Editing a minibinder against a DUF3885 domain-containing protein from Bacillales

The starting design was a 64-residue minibinder that laid two helices against the target, a DUF3885 domain-containing protein from Bacillales. All structures and effects described here were computed, and none rests on a binding measurement.

Target sequence: MKFQFIDTYYEGHKLVPDFYHNWYQALHIESPFDSTNALTYQIIKEVQSLLFESEDELFIVANSYPSFKNKTTYPNIFKRYMKSPKKKHEVQLANFEWLFDDDVIKVQQIVWSCKVSEIKLSLLLKALANKDFPKLRPQLNRKNSMFAPDVFIINQRTKCIVHVYDDRGIEIMNVDKKYNLLIKTHLVTR

Starting binder sequence: SERISFSQFVTLLVKQLSESEIDDEDKLIEVIKKAFELYESGIIRNEESMAEEYNKIEKEVEEQ

Predicted complex (target, then binder):
């Protein structure tokens, strides 16, 4: 299901942190350094308001990147950020390798679907922005992981993929390039 | 008061822009700015008012 969506709309590219480098039409919104991340949170809030409605169906793609300890630790983002995690959800699991420079990185991936209204999306996106700021909250759980978990948010209605890779900015992969122009125009005219 | 959400407004605007004959990026930016103003003022509040106001904006921008 998720891979068929990516094959149809995103040429089969794998969802890893440098995905936007392989998608030449990705919109990159840069955030200046701010030790409180307040500017990054403001940008995240604006992107959410532009791209997500409460009843939109999402795919949530959560990666963990086990390294030297090689322990299997799928990200616990589902339990932490779903509003009703005790309900049964169908989850897809995948394991693959990502070539980053000369390194082979193991990826453990969990994919599920939910409505925007069923997930604490704002808190999740803030946690992604905060991964290198250990005193800021919320924070992702990094038990036994070399790298913090990573998340891609796919909106099934708009076909967009949103990725907050850290405090430096947001990548938005839009199928319809008119969204890119609209987002840039809105953020500039503020 | 019974207007569509901002995200629904954005979706409708993208649909109109995708059907537009305007290729000039500066003109498209002007259309977008005017549409946001009309949404903020409550004039654009549903699909019908979006279509009506978009056509007026597009004519205005093309005549410049």
């Amino acid at each position: 299901m998720k891979f068929q969506f990516i094959d149809t709309y995103y040429e089969g590219h794998k969802l890893v942190p440098d995905f936007y480098h392989n998608w030449y039409q990705a919109l990159h919104i840069e955030s200046p350094f701010d030790s409180t991340n307040a500017l990054t949170y403001q940008i995240i809030k604006e992107v959410q308001s532009l791209l997500f409605e409460s009843e939109d169906e999402l795919f949530i793609v959560a990666n963990s990147y086990p390294s030297f300890k090689n322990k299997t630790t799928y990200p616990n983002i589902f339990k932490r950020y779903m509003k009703s995690p005790k309900k049964k959800h169908e989850v897809q699991l995948a394991n693959f390798e990502w070539l980053f420079d000369d390194d082979v990185i193991k990826v453990q991936q969990i994919v599920w679907s939910c409505k925007v209204s069923e997930i604490k999306l704002s808190l999740l996106l803030k946690a992604l922005a905060n991964k290198d700021f250990p005193k800021l909250r919320p924070q992702l759980n990094r038990k036994n992981s070399m790298f913090a978990p990573d998340v891609f948010i796919i909106n099934q209605r708009t076909k967009c993929i949103v990725h907050v890779y850290d405090d430096r900015g947001i990548e938005i992969m839009n199928v319809d390039k008119k969204y890119n122009l609209l987002i840039k125009t809105h953020l500039v005219t503020r | 008061s019974e207007r569509i959400s901002f995200s629904q407004f954005v979706t409708l605007l993208v649909k109109q822009l995708s059907e537009s004959e305007i290729d000039d990026e500066d003109k498209l930016i002007e259309v977008i700015k005017k549409a946001f103003e009309l949404y903020e003022s409550g004039i654009i509040r549903n699909e019908e008012s979006m279509a009506e106001e978009y056509n007026k904006i597009e004519k205005e921008v093309e005549e410049q």

Binder helix 1 ran from F6, beside target S49, L50 and H186, through V10, L13 and V14, which lay against target L50, Y179 and L182, to L17 at target K178. Along its polar edge, binder S7, Q8, T11 and S18 made hydrogen bonds to a stretch of the target formed by E53, R157, Y179 and D176. Helix 2 used E25, L28, I29, I32, K33 and F36 to cover the target's helical face at L181, L182, T185, H186 and T189. This design served as the first lead.

1. F6L+T11D raised predicted affinity sharply. In helix 1, L6 kept the phenylalanine's contacts with target S49 and L50 but no longer reached H186. D11 retained the hydrogen bond to target Y179 and replaced a neutral hydrogen bond to R157 with a salt bridge, while binder S7 gained a hydrogen bond to target E53. A carboxylate suits an arginine partner, although the paired edits could not be credited separately. Both were carried forward in the new lead.

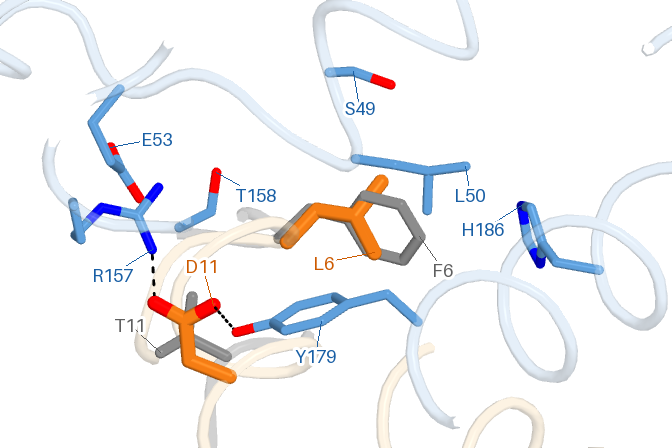
F6L+T11D, with old side chains in gray, new ones in orange and target residues, including S49, L50, R157 and Y179, in blue. In every panel, a dashed line is a polar contact in that particular model; the discussion ignores those that don't recur across predictions.

2. With V10W, predicted binding was much weaker than for the current lead. The valine had sat in the middle of helix 1 among target L50, Y179 and L182, whereas the mutant could not be placed reliably on the target. The indole ring was probably too bulky for that space.

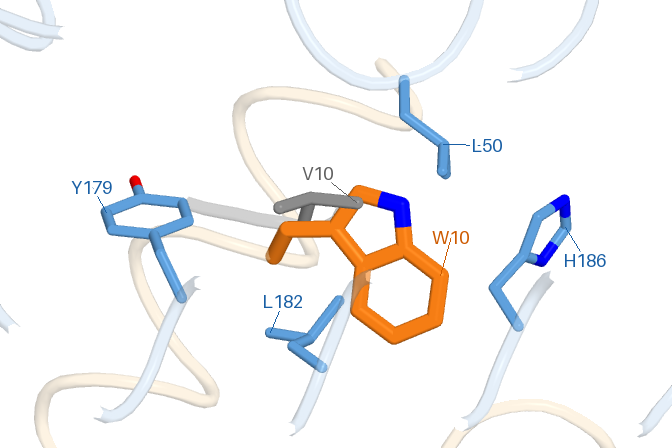
V10W with target L50, Y179, L182 and H186.

3. L6I+I32M made the modelled interface deteriorate badly. I6 still met target S49 and L50, and M32, in helix 2, still met L181, L182 and T185; elsewhere, binder V14 lost touch with target K178. These contacts hardly explained so large a loss. Branching close to the backbone at position 6 or greater flexibility at 32 may have been costly, and neither edit was kept.

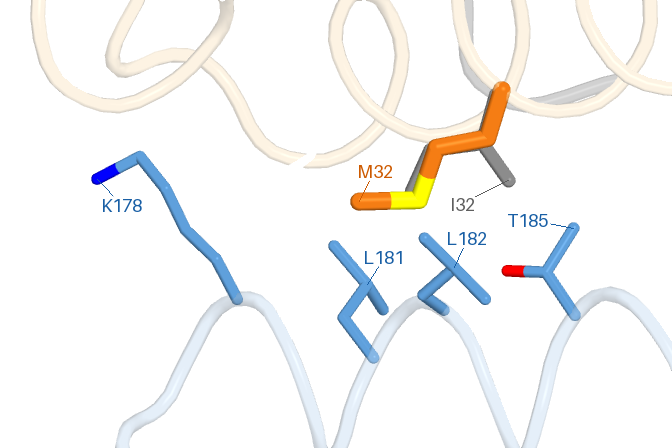
I32M with target K178, L181, L182 and T185.

4. For S7G+D11E, predicted affinity fell. G7 made backbone hydrogen bonds to target S49 and E53 but lacked the serine's close fit against L51 and E53, and binder Q8 also eased away from E53. The longer E11 kept the salt bridge to target R157 but lost the hydrogen bond to Y179. That loss, or glycine's tendency to loosen a helix, could have been responsible.

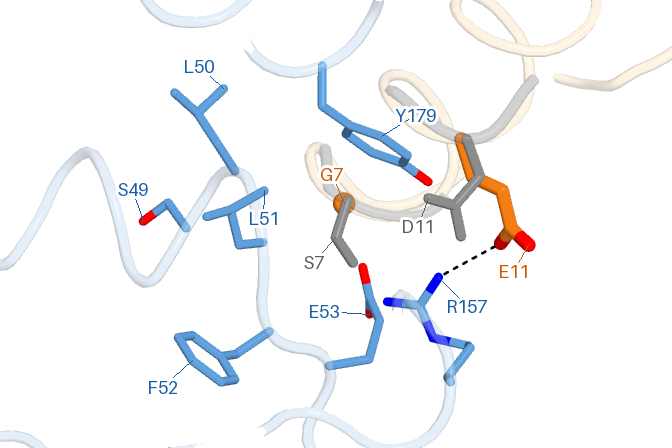
S7G+D11E with target S49, L51, E53, R157 and Y179.

5. V10I+D11E gave far weaker predicted binding. I10 touched target L50 and Y179 but, despite its extra carbon, lost L182, and binder F36 came away from target L50. E11 again paired with target R157 without bonding to Y179. Lengthening these neighbouring side chains may have wedged helix 1 off the surface, although the blame could not be divided between them.

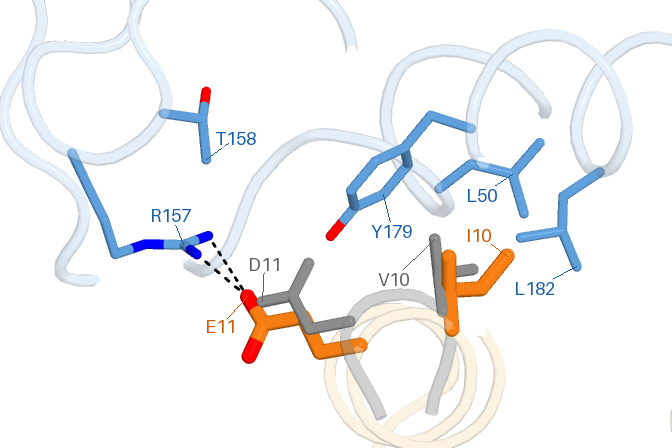
V10I+D11E with target L50, R157, Y179 and L182.

6. V10A improved the modelled interface. The alanine touched only target L182, giving up the valine's contacts with L50 and Y179, and binder Q8 no longer rested against target E53. Lost contacts did not explain a gain, but the tryptophan and isoleucine mutants also fitted the idea of a cramped site. A methyl group may have let the helix settle more comfortably, and alanine favors helices more than valine does. This mutant became the current lead.

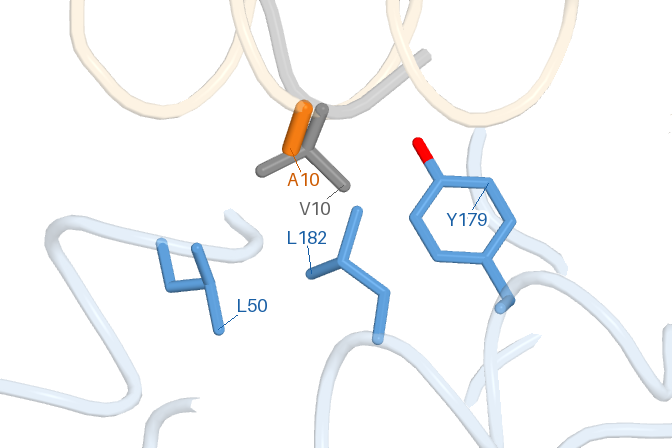
V10A with target L50, Y179 and L182.

7. I32Y lowered predicted affinity. The tyrosine kept target L182 and T185 but lost L181. One helical turn along, binder F36 left target L50 and L182 for R190, while binder L6 picked up target H186. The large ring seemed to disturb a hydrophobic patch that the compact isoleucine had fitted, and the new contacts apparently did not compensate.

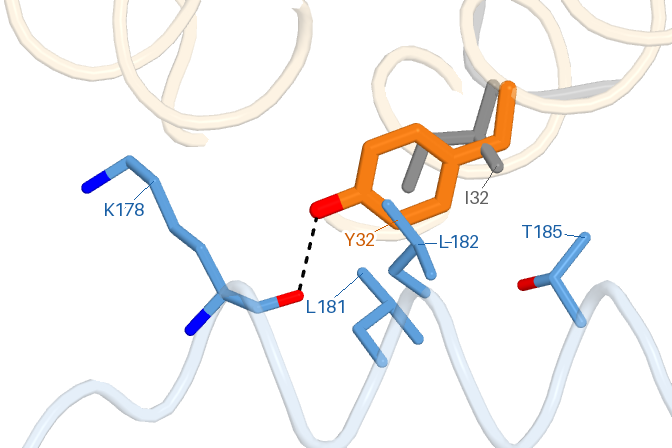
I32Y with target L181, L182 and T185.

8. With L13F, the modelled interface deteriorated markedly. Both side chains reached from helix 1 to target L182, but in the mutant binder L17 lost its fit against target K178. Binder Q8 and K33 gained contacts with target E53 and T189, respectively. The rigid ring may have displaced the far end of helix 1, so I32 and L13 both remained in the lead.

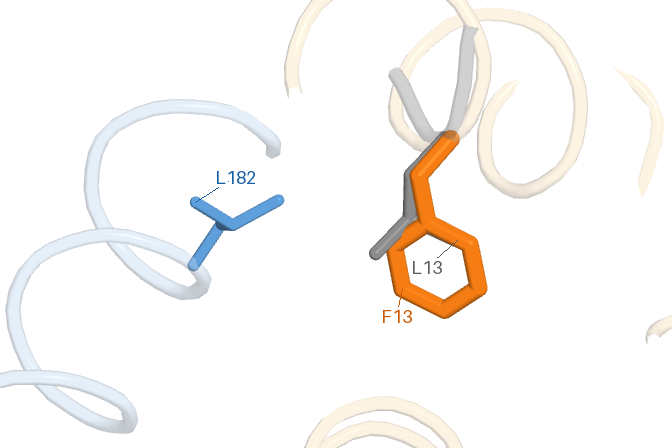
L13F with target L182.

9. S5V made predicted binding much weaker. The serine, in the loop just before helix 1, had donated a hydrogen bond to target E53. Valine has no hydroxyl and found no lasting partner, although binder K33 gained a contact with target T189. Serine in such a position often caps the start of a helix as well, so the edit may have cost both a bond and local order.

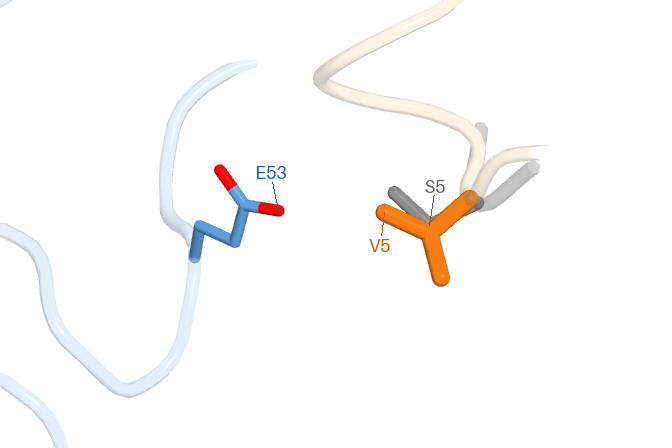
S5V with target E53.

10. S5R brought a steep fall in predicted affinity. The arginine formed a salt bridge with target E53 in place of the serine's hydrogen bond, so the contacts alone did not account for the result. Taken with valine, it suggested a need for a short polar side chain: a long, mobile arginine can reach the glutamate but caps a helix poorly.

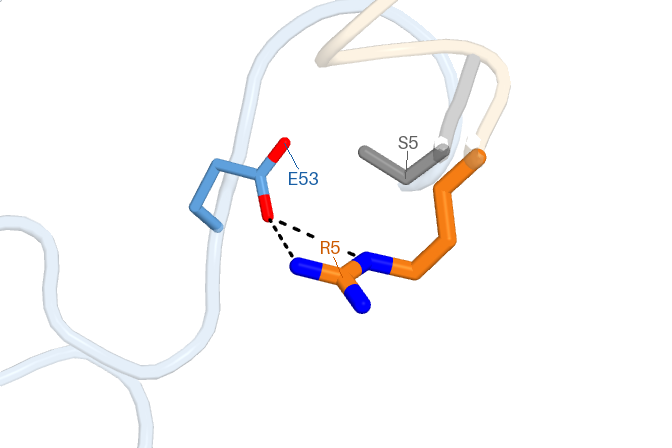
S5R with target E53.

11. For L17T, predicted binding was far weaker. The leucine, late in helix 1, had lain along target K178 and offered it a backbone hydrogen bond. Threonine only grazed that lysine, and a regained contact between binder Q8 and target E53 did not make up the difference. Lysine has a long hydrocarbon stem, which the short, polar threonine probably could not cover as leucine did.

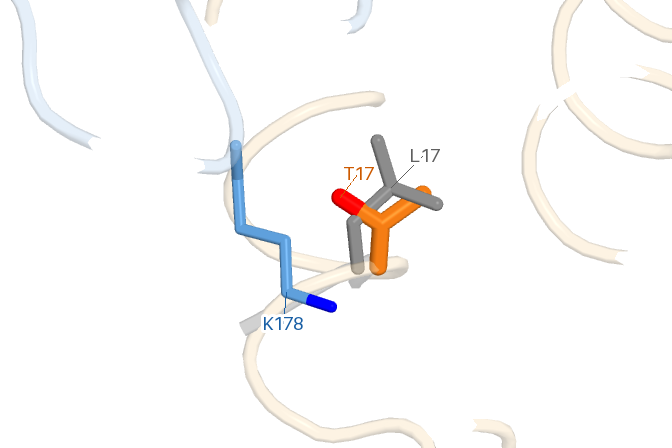
L17T with target K178.

12. S5L+I29Y left the modelled interface much worse. Like valine, L5 gave up the hydrogen bond to target E53 and made no stable contact. In helix 2, Y29 lay against target T185 rather than L181, binder E25 also lost L181, and binder K33 shifted from target T185 to T189. Since the other replacements of S5 had been very costly alone, the tyrosine's own effect remained uncertain.

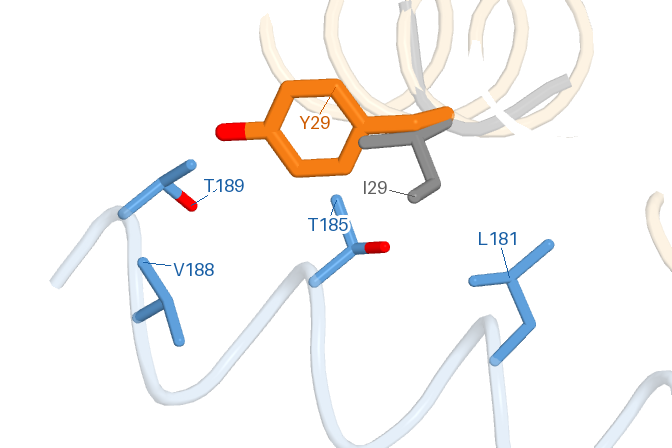
I29Y with target L181, T185 and T189.

13. With S18N+E40R, predicted affinity rose. In the current lead, S18 had only brushed target K178, whereas N18 hydrogen-bonded to both D176 and K178. An amide can donate to an acid and accept from a lysine, which suits that pair. In helix 2, R40 stayed at the margin near target H186, as the glutamate had, and skimmed T189, which binder K33 now contacted. The asparagine offered the more visible explanation, but the charge reversal could also have mattered. Both edits were carried forward.

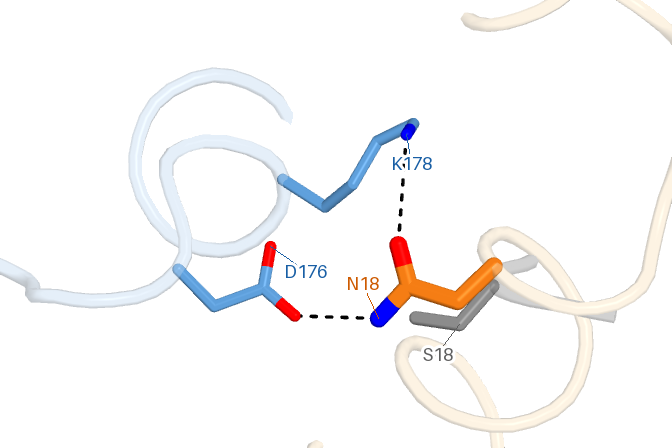
S18N with target D176 and K178.

14. E25D left predicted binding essentially unchanged. The glutamate, early in helix 2, had leaned on target L181, and the shorter aspartate scarcely reached it. That peripheral contact apparently contributed little, and the current lead kept E25.

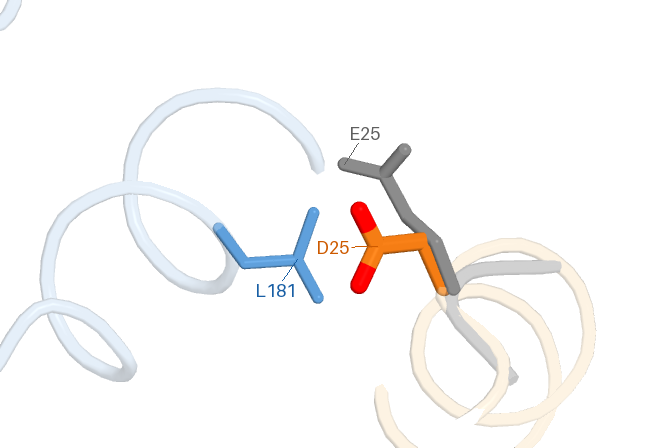
E25D with target L181.

15. F36Y caused a large drop in predicted affinity. The phenylalanine had reached from helix 2 to target L50, L182 and H186, but the tyrosine held only H186. The added hydroxyl would find no hydrogen-bonding partner among leucine side chains, and it probably pushed the ring out of that hydrophobic recess.

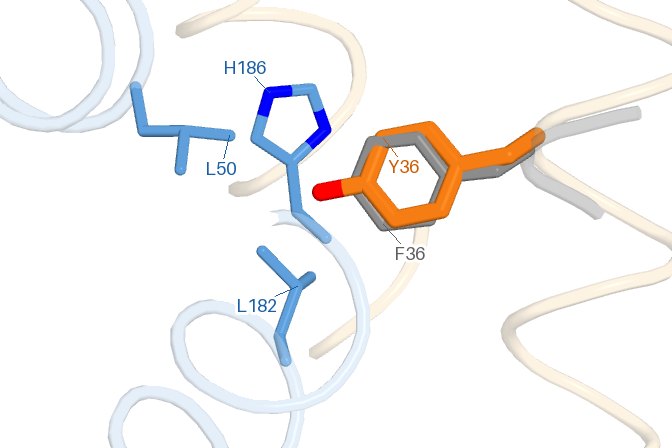
F36Y with target L50, L182 and H186.

16. Under N18H+I29T, the modelled interface deteriorated. H18 lay against target D176 and K178 and kept the hydrogen bond to the aspartate, but not the one to the lysine. T29 merely skimmed target L181 and T185, where isoleucine had sat firmly on L181. Either the lost bond or the thinner hydrophobic cover could have mattered, and neither edit was retained.

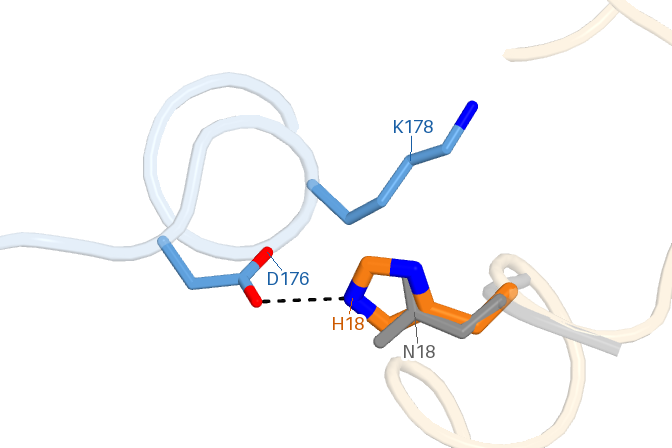
N18H with target D176 and K178.

17. L6F+Q8S weakened predicted binding. The restored phenylalanine reached target H186 as well as S49 and L50, but binder F36 lost L50, suggesting that the two rings competed for room. S8 hydrogen-bonded to target E53 without the glutamine's broader contact, and binder D11 now lay close to that same glutamate, where like charges would repel. The effects of the two edits could not be separated.

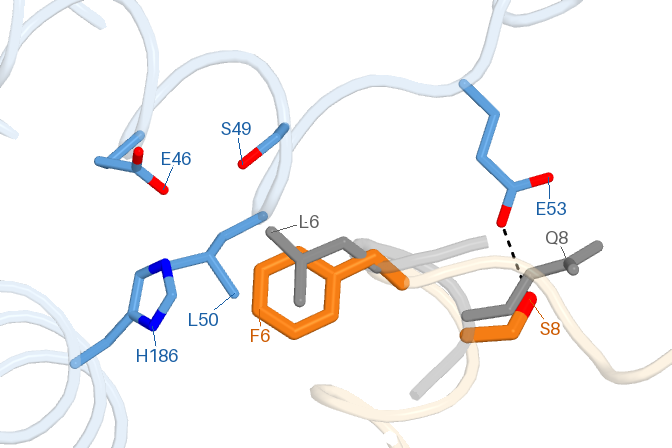
L6F+Q8S with target S49, L50, E53 and H186.

18. D11L reduced predicted affinity. Leucine could make neither the salt bridge to target R157 nor the hydrogen bond to Y179, and only grazed both residues. Binder L28 gained a contact with target K178, apparently too little to compensate. As a single edit, this supported the value of aspartate at this polar site.

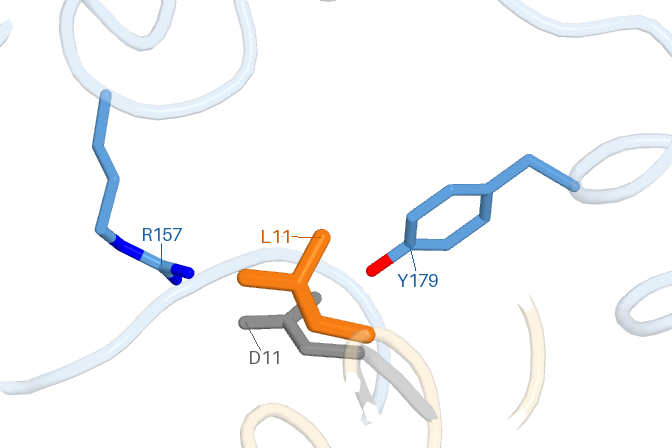
D11L with target R157 and Y179.

The best design overall was mutant 13, which carried F6L+V10A+T11D+S18N+E40R relative to the start. Its predicted binding was far stronger than the starting design's, and its interface was modelled with confidence.

Final binder sequence: SERISLSQFADLLVKQLNESEIDDEDKLIEVIKKAFELYRSGIIRNEESMAEEYNKIEKEVEEQ

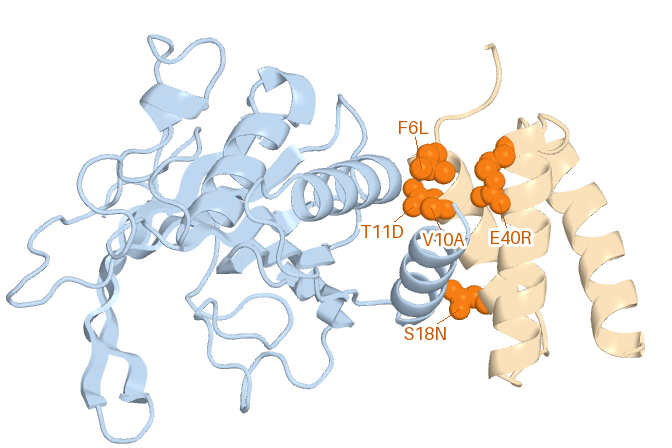
The whole final complex, with the target in pale blue, the binder in pale orange and side chains that differ from the start as orange spheres.

For this target, the predictions favored a closely fitted hydrophobic centre without extra bulk. Around target L50, L181 and L182, that meant a small alanine at binder position 10, leucine at 13, isoleucine at 32 and phenylalanine at 36, with leucine at 17 covering target K178. Leucine at 6 and isoleucine at 29 also belonged to the favored set, though they were tested only in paired edits.

Around that centre, the predictions favored short polar side chains matched to their partners: binder S5, supported by S7, at target E53; binder D11 at target R157 and Y179; and binder N18, which arrived together with R40, at target D176 and K178. Binder position 25 tolerated either acid. They disfavored larger aromatic side chains at binder positions 10, 13 and 32, a hydroxyl on the ring at 36, threonine at 17, a hydrophobic or long charged residue at 5, and leucine at 11. Glutamate at 11 lost the bond to target Y179 in both mutants that carried it, and neither was favored.